Substitutions in an antibody Fv against a BON domain-containing protein

The target is a BON domain-containing protein from a Gemmataceae bacterium.

Target sequence: MTLDTHECRIDPGCQEILDELEARVRNSLGGRLQDFRILRQDGCLILQGRATSYYVKQLAQHHVQACSELPVLANDIEVV

Starting Fv, with heavy chain (HC) and light chain (LC) each numbered sequentially: VH: EVQLQESGPSLVKPSQTLSLTCSVTGDSVTSNFWSWIRKFPGNKLEYMGYIYPGGGTYYHPSLKSRISITRDTSKNQYYLQLNSVTTEDTATYYCARMPFKYWGQGTSVTVSS VL: DIVLTQSPATLSVTPGDSVSLSCRASQSVGRFLHWYQQKSHESPRLLIKYASTLHSGIPSRFSGSGSGTDFTLSINSVETEDFGMYFCQQYDFETVTFGGGTKLEIK

A model of the two together, with the target as the first chain:
Amino acid sequence: MTLDTHECRIDPGCQEILDELEARVRNSLGGRLQDFRILRQDGCLILQGRATSYYVKQLAQHHVQACSELPVLANDIEVV
Amino acid sequence: EVQLQESGPSLVKPSQTLSLTCSVTGDSVTSNFWSWIRKFPGNKLEYMGYIYPGGGTYYHPSLKSRISITRDTSKNQYYLQLNSVTTEDTATYYCARMPFKYWGQGTSVTVSS
Amino acid sequence: DIVLTQSPATLSVTPGDSVSLSCRASQSVGRFLHWYQQKSHESPRLLIKYASTLHSGIPSRFSGSGSGTDFTLSINSVETEDFGMYFCQQYDFETVTFGGGTKLEIK
Repeated sequence: MTLDTHECRIDPGCQEILDELEARVRNSLGGRLQDFRILRQDGCLILQGRATSYYVKQLAQHHVQACSELPVLANDIEVV
Repeated sequence: EVQLQESGPSLVKPSQTLSLTCSVTGDSVTSNFWSWIRKFPGNKLEYMGYIYPGGGTYYHPSLKSRISITRDTSKNQYYLQLNSVTTEDTATYYCARMPFKYWGQGTSVTVSS
Repeated sequence: DIVLTQSPATLSVTPGDSVSLSCRASQSVGRFLHWYQQKSHESPRLLIKYASTLHSGIPSRFSGSGSGTDFTLSINSVETEDFGMYFCQQYDFETVTFGGGTKLEIK
């Protein structure tokens, strides 16, 4: 059986929680992480942004995974 | 269904190391955040720490000098070591996956001479 | 560290009563506040996640509200299986903390 992601995509509470998580990660990492976004795809999360180091990139993913029930499919944060 | 089961000694002497095992089925110890939590007499819960997918760890500051959390991916298990225990470490110990939907049944550990 | 203060410590009620349990955070945790029930000889069970979202399989008589620092767990028409301990819990990207708990007991 395939995963059913329909409920998460249309649930306003789910998106509000992800938006709040996005803001909290942004605030926690400050200028070390720019243009941070959490995107939903097929019941999974994709992380985007620009980080000053691999440590910051991993820390952003850590925060998302600790607070979200949805798995992280990809961490597309670029280290610049 | 994700299931967690704690195992280890029920009695440990002061100054020794407490070693517990969490056996995981239904998920991989490399896929999520795997935690140890304990409940003291008097019903107080204390979060102890976790191991995350990359293998790094977080430990509660009050335990940082004595705690170690490790894993064995081939057995799909993760472990708690707590060094230099005292009677104040007497508690029921739980393994749990973050966010804390799934918990083990708990294992009671007494630290006593 | 963020301290979660739960009140009252003990709440004695008769089945059928409606009750509210309080959790106050020493600093804002936004909506990242979760509620657990622990009955005697059982592991904690997640009831409410993200302050107000009912976890799957939890009866609708449970509800949560609040954000920031003040949070409430409400039980509408307490049933006999609801007696036990209730804990709030938060994650602040450094630490996980639990409140001291509220014991819900039969009057």

Each reported effect rests on a computer model's assessment of the interface, so structures and outcomes alike are predicted, not measured.

The LC R31G variant shows essentially unchanged predicted binding. In CDR-L1, the arginine forms a salt bridge with target E16 and lies against target E20, whereas glycine offers only a backbone hydrogen bond to E20. The charge pair therefore seems to contribute little on balance. The starting design remains the running best.

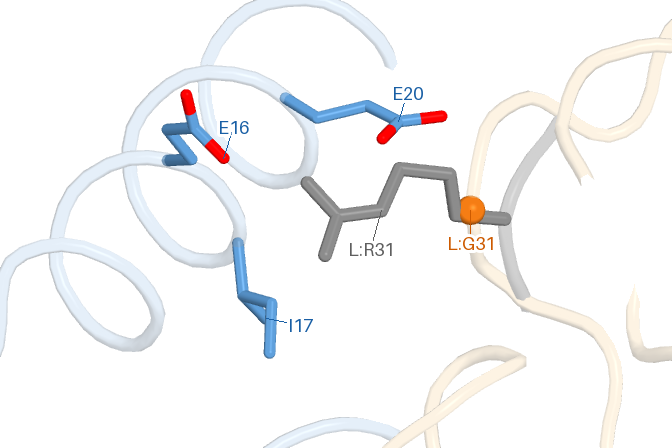
LC R31G, with the old side chain in gray, the new residue in orange, and target E16, I17 and E20 in blue. Throughout, dashed lines are the polar contacts of just the one model drawn; the text counts only contacts that most of the models share.

HC Y52N: a better binder, by prediction. Both tyrosine and asparagine at this CDR-H2 position only graze target H62, so the local contacts do not explain the gain. Elsewhere, LC R31 acquires a hydrogen bond to the backbone of target E16. HC Y52N enters the running best.

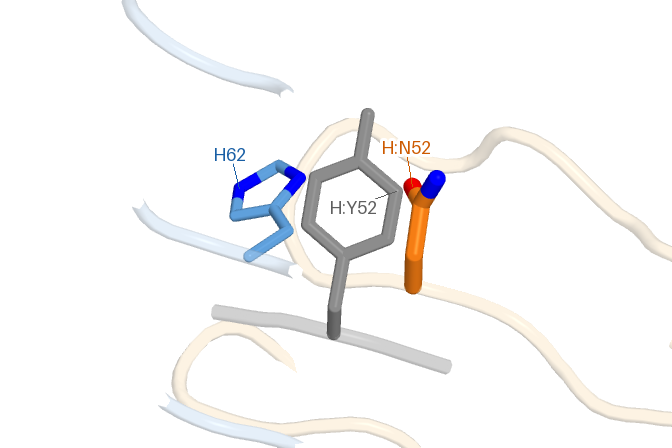
HC Y52N beside target H62.

Put simply, LC F93L is predicted to leave this binder sticking about as tightly as before. The CDR-L3 phenylalanine spreads across target L21, R24, V25, S28, H63 and C67, while leucine reaches only R24 and H63. A smaller hydrophobic side chain apparently suffices here, but the substitution is not kept.

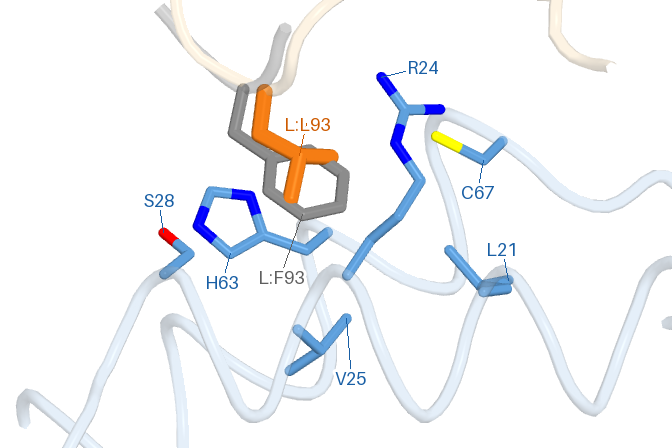
LC F93L with target L21, R24, V25, S28, H63 and C67.

The modelled interaction between the target and the LC R31I variant benefits. In the running best, the arginine has salt bridges and hydrogen bonds with target E16 and E20. Isoleucine gives these up and rests against target I17 and E20, while neighboring LC F32 loses its contact with I17. Since glycine makes no difference, the gain probably comes from added nonpolar packing on this helix, beyond simply removing a charge. LC R31I is carried forward.

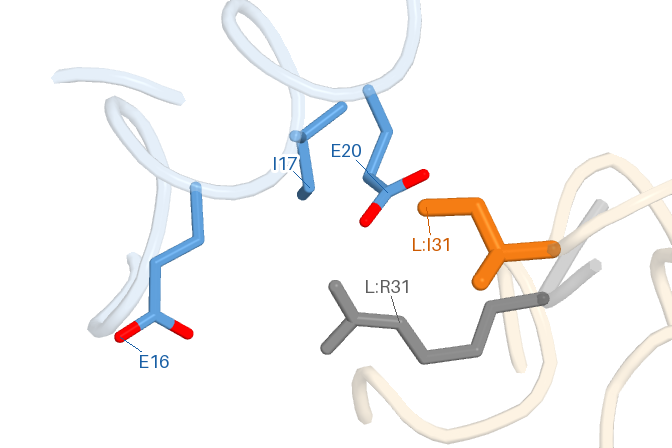
LC R31I with target E16, I17 and E20.

The HC F33I variant shows better predicted binding. In CDR-H1, isoleucine touches the same target residues as phenylalanine: H62, Q65 and A66. The differences lie nearby, where the backbone of HC S31 gains a hydrogen bond to target Q65, and HC Y50 both packs against and hydrogen-bonds to target H62. The smaller side chain may let its neighbors settle closer. This variant becomes the running best.

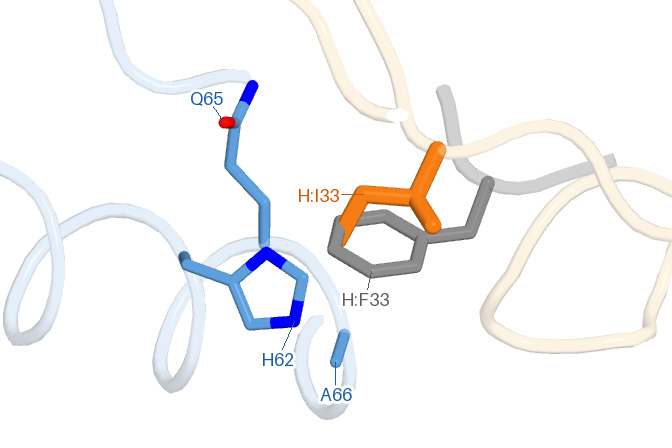
HC F33I with target H62, Q65 and A66.

HC K101I: no appreciable change in computed binding. The CDR-H3 lysine forms salt bridges with target D4 and E7, and isoleucine exchanges them for packing against E69 in a target loop. The trade appears even, perhaps because charged groups pay a price for shedding water when they pair. The running best keeps its lysine.

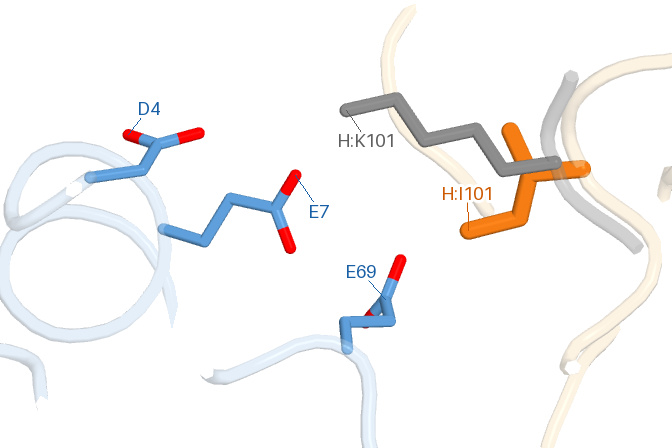
HC K101I with target D4, E7 and E69.

Put simply, LC Y91W is predicted to make this binder stick far less tightly. The CDR-L3 tyrosine hydrogen-bonds to target H62 and sits against target A66 and C67. Tryptophan retains that packing and a backbone hydrogen bond to target R24, but meets target H62 and H63 without hydrogen-bonding to either. Elsewhere, LC Y50 gains contact with target C67 as LC F93 loses it, and HC K101 loses its salt bridge to target E7. The missing hydroxyl and extra bulk are plausible causes. The variant is discarded.

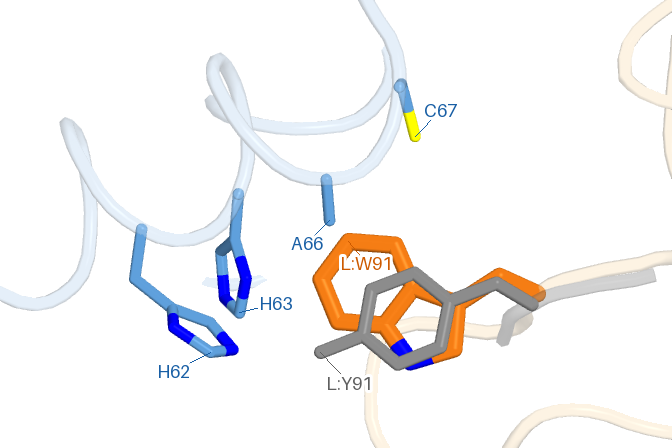
LC Y91W with target H62, H63, A66 and C67.

The predicted interaction between the target and the HC S31T variant is essentially unaffected. This CDR-H1 residue hydrogen-bonds to target Q65 through its backbone in both cases, which probably explains why an added methyl group matters little. Serine stays.

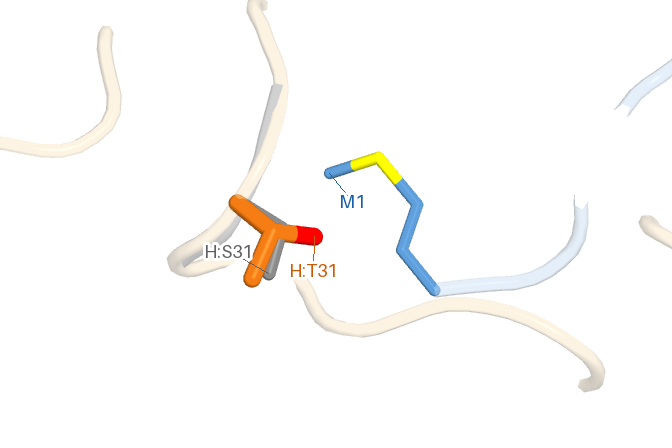
HC S31T, drawn with target M1.

The variant combining LC I31F and LC F93I shows far poorer predicted binding. Beforehand, LC I31 contacts target I17 and E20, and LC F93 covers target R24, V25, S28, H63 and C67. The variant cannot be placed reliably on the target, so there are no new contacts to interpret, and neither substitution can be blamed individually. Both are dropped.

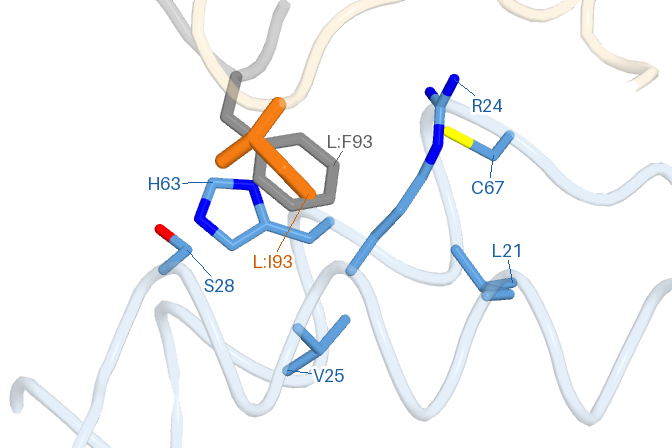
LC F93I with target L21, R24, V25, S28, H63 and C67.

HC P53S with HC K101I: a better binder, as modelled. In CDR-H2, proline lightly brushes target Q65, and serine is similarly marginal against target Q61 and Q65. HC I101 again trades the salt bridges to target D4 and E7 for contact with target E69. LC Y91 gains a hydrogen bond to target H63, while LC K49 loses a salt bridge to target E7 and LC F93 loses contact with target C67. Because HC K101I alone is neutral on the same background, the serine appears to matter, by itself or through the pairing, although its own contacts do not show how. Both substitutions join the running best.

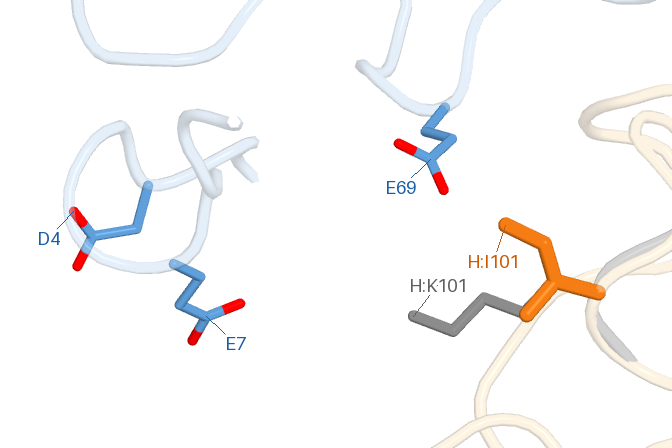
HC K101I, one substitution of the pair, with target D4, E7 and E69.

Put simply, LC F93L with LC E94F is expected to make this binder stick less tightly. Leucine keeps target R24 and H63 but lets go of V25 and S28. LC position 94, also in CDR-L3, makes no consistent target contact as either glutamate or phenylalanine. LC F93L alone is neutral on an earlier background, so the loss could reflect LC E94F, the combination or the changed surroundings. Neither is kept.

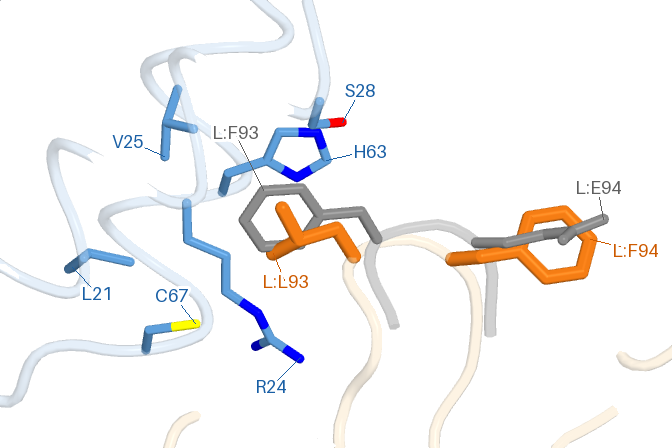
LC F93L and LC E94F with target L21, R24, V25, S28, H63 and C67.

The computed interaction between the target and the variant carrying LC Y91L and LC F93L suffers badly. LC L91 still lies against target A66 and C67, but the hydrogen bonds to target R24, H62 and H63 disappear. LC L93 gives up target V25 and S28, although its backbone gains a hydrogen bond to target H63. The lost polar contacts are a likely cause, but this pair alone cannot separate the two effects. The running best stands.

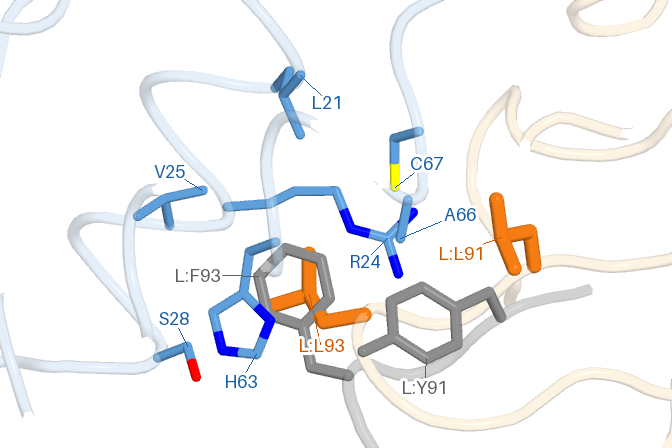
LC Y91L and LC F93L with target L21, R24, V25, S28, H63, A66 and C67.

The single LC Y91L variant shows far poorer predicted binding. Leucine preserves the backbone hydrogen bond to target R24 and the packing against target A66 and C67, and LC F93 even regains contact with C67. What goes missing is hydrogen bonding to target H62 and H63. This substitution is thus enough for a large loss and is rejected. Taken with the tryptophan result, it suggests that the site needs tyrosine's hydroxyl, held by the ring within reach of the histidines.

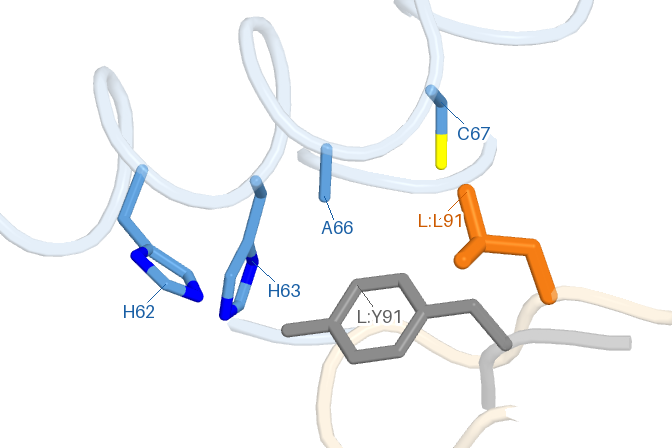
LC Y91L with target H62, H63, A66 and C67.

LC F93Q: a worse binder, by prediction. Glutamine contacts target R24 and H63 but loses phenylalanine's reach to V25 and S28. Leucine has the same reduced footprint and is tolerated on an earlier background, so the cost may also come from placing a polar amide where a hydrophobic group fits better. Phenylalanine stays.

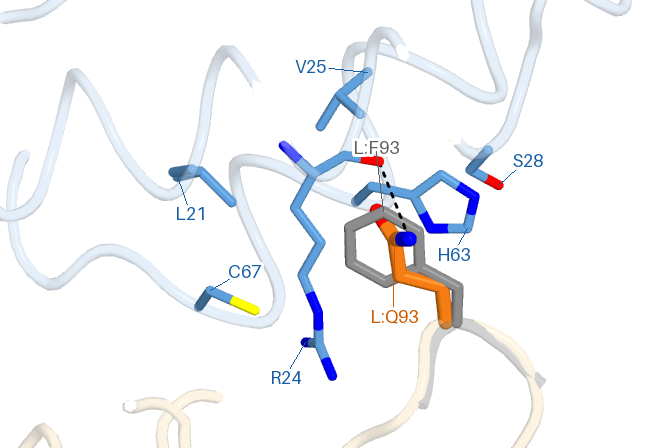
LC F93Q with target L21, R24, V25, S28, H63 and C67.

Put simply, LC G30S leaves the modelled binder sticking much as before. The CDR-L1 glycine has no lasting contact with the target, and serine only skims target E20, consistent with a position at the rim of the interface. The substitution is not adopted.

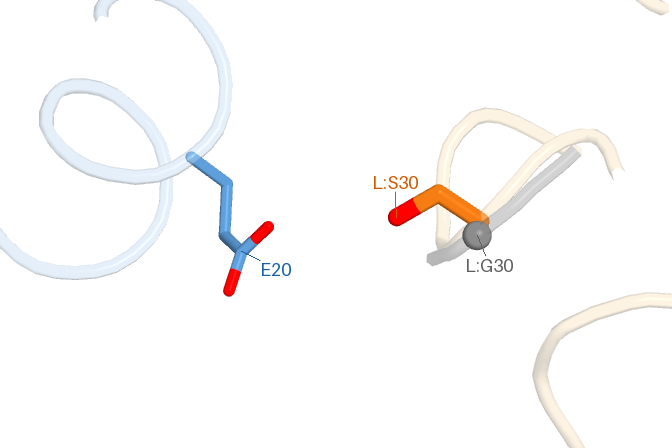
LC G30S beside target E20.

The overall best design carries HC F33I, Y52N, P53S and K101I, together with LC R31I. It is predicted to bind far better than the starting Fv, and its interface is modelled with confidence.

Final sequence: VH: EVQLQESGPSLVKPSQTLSLTCSVTGDSVTSNIWSWIRKFPGNKLEYMGYINSGGGTYYHPSLKSRISITRDTSKNQYYLQLNSVTTEDTATYYCARMPFIYWGQGTSVTVSS VL: DIVLTQSPATLSVTPGDSVSLSCRASQSVGIFLHWYQQKSHESPRLLIKYASTLHSGIPSRFSGSGSGTDFTLSINSVETEDFGMYFCQQYDFETVTFGGGTKLEIK

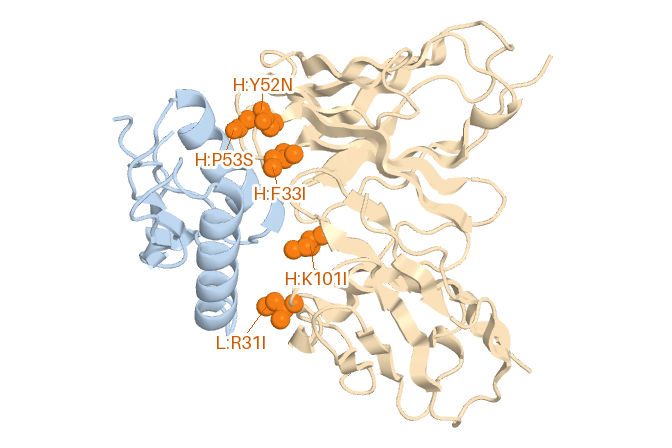
The whole final complex, with the target in pale blue, the binder in pale orange and the side chains that differ from the start as orange spheres.

The predictions favor a binder that covers the target's helical stretches from I17 to S28 and from Q61 to C67. The clearest preference is for tyrosine at LC 91, hydrogen-bonding to target R24, H62 and H63 while packing against A66 and C67. Around it, they favor hydrophobic side chains: phenylalanine at LC 93 over target R24, V25, S28 and H63, and isoleucine at LC 31 against target E20, despite that residue's charge. On the heavy chain, they favor isoleucine at 33 and asparagine at 52 over the larger aromatics near target H62, to which HC N52 hydrogen-bonds in the final complex, along with serine at 53 paired with isoleucine at 101.

Other residues support the modelled interface, though their alternatives are untested. LC F32 covers target E20, L21 and R24, LC Y50 meets target I17 and the C67 backbone, and HC Y50 hydrogen-bonds to target H62. HC M98 and P99 lie along target A66, S68 and E69, and framework LC K49 pairs with target D11 and E69.

The predictions argue against tryptophan or leucine at LC 91, glutamine at LC 93, and the LC pairs I31F with F93I and F93L with E94F. Salt bridges from LC 31 and HC 101 appear dispensable, whereas hydrogen bonds to the target's histidines, surrounded by close nonpolar packing, appear most worth preserving.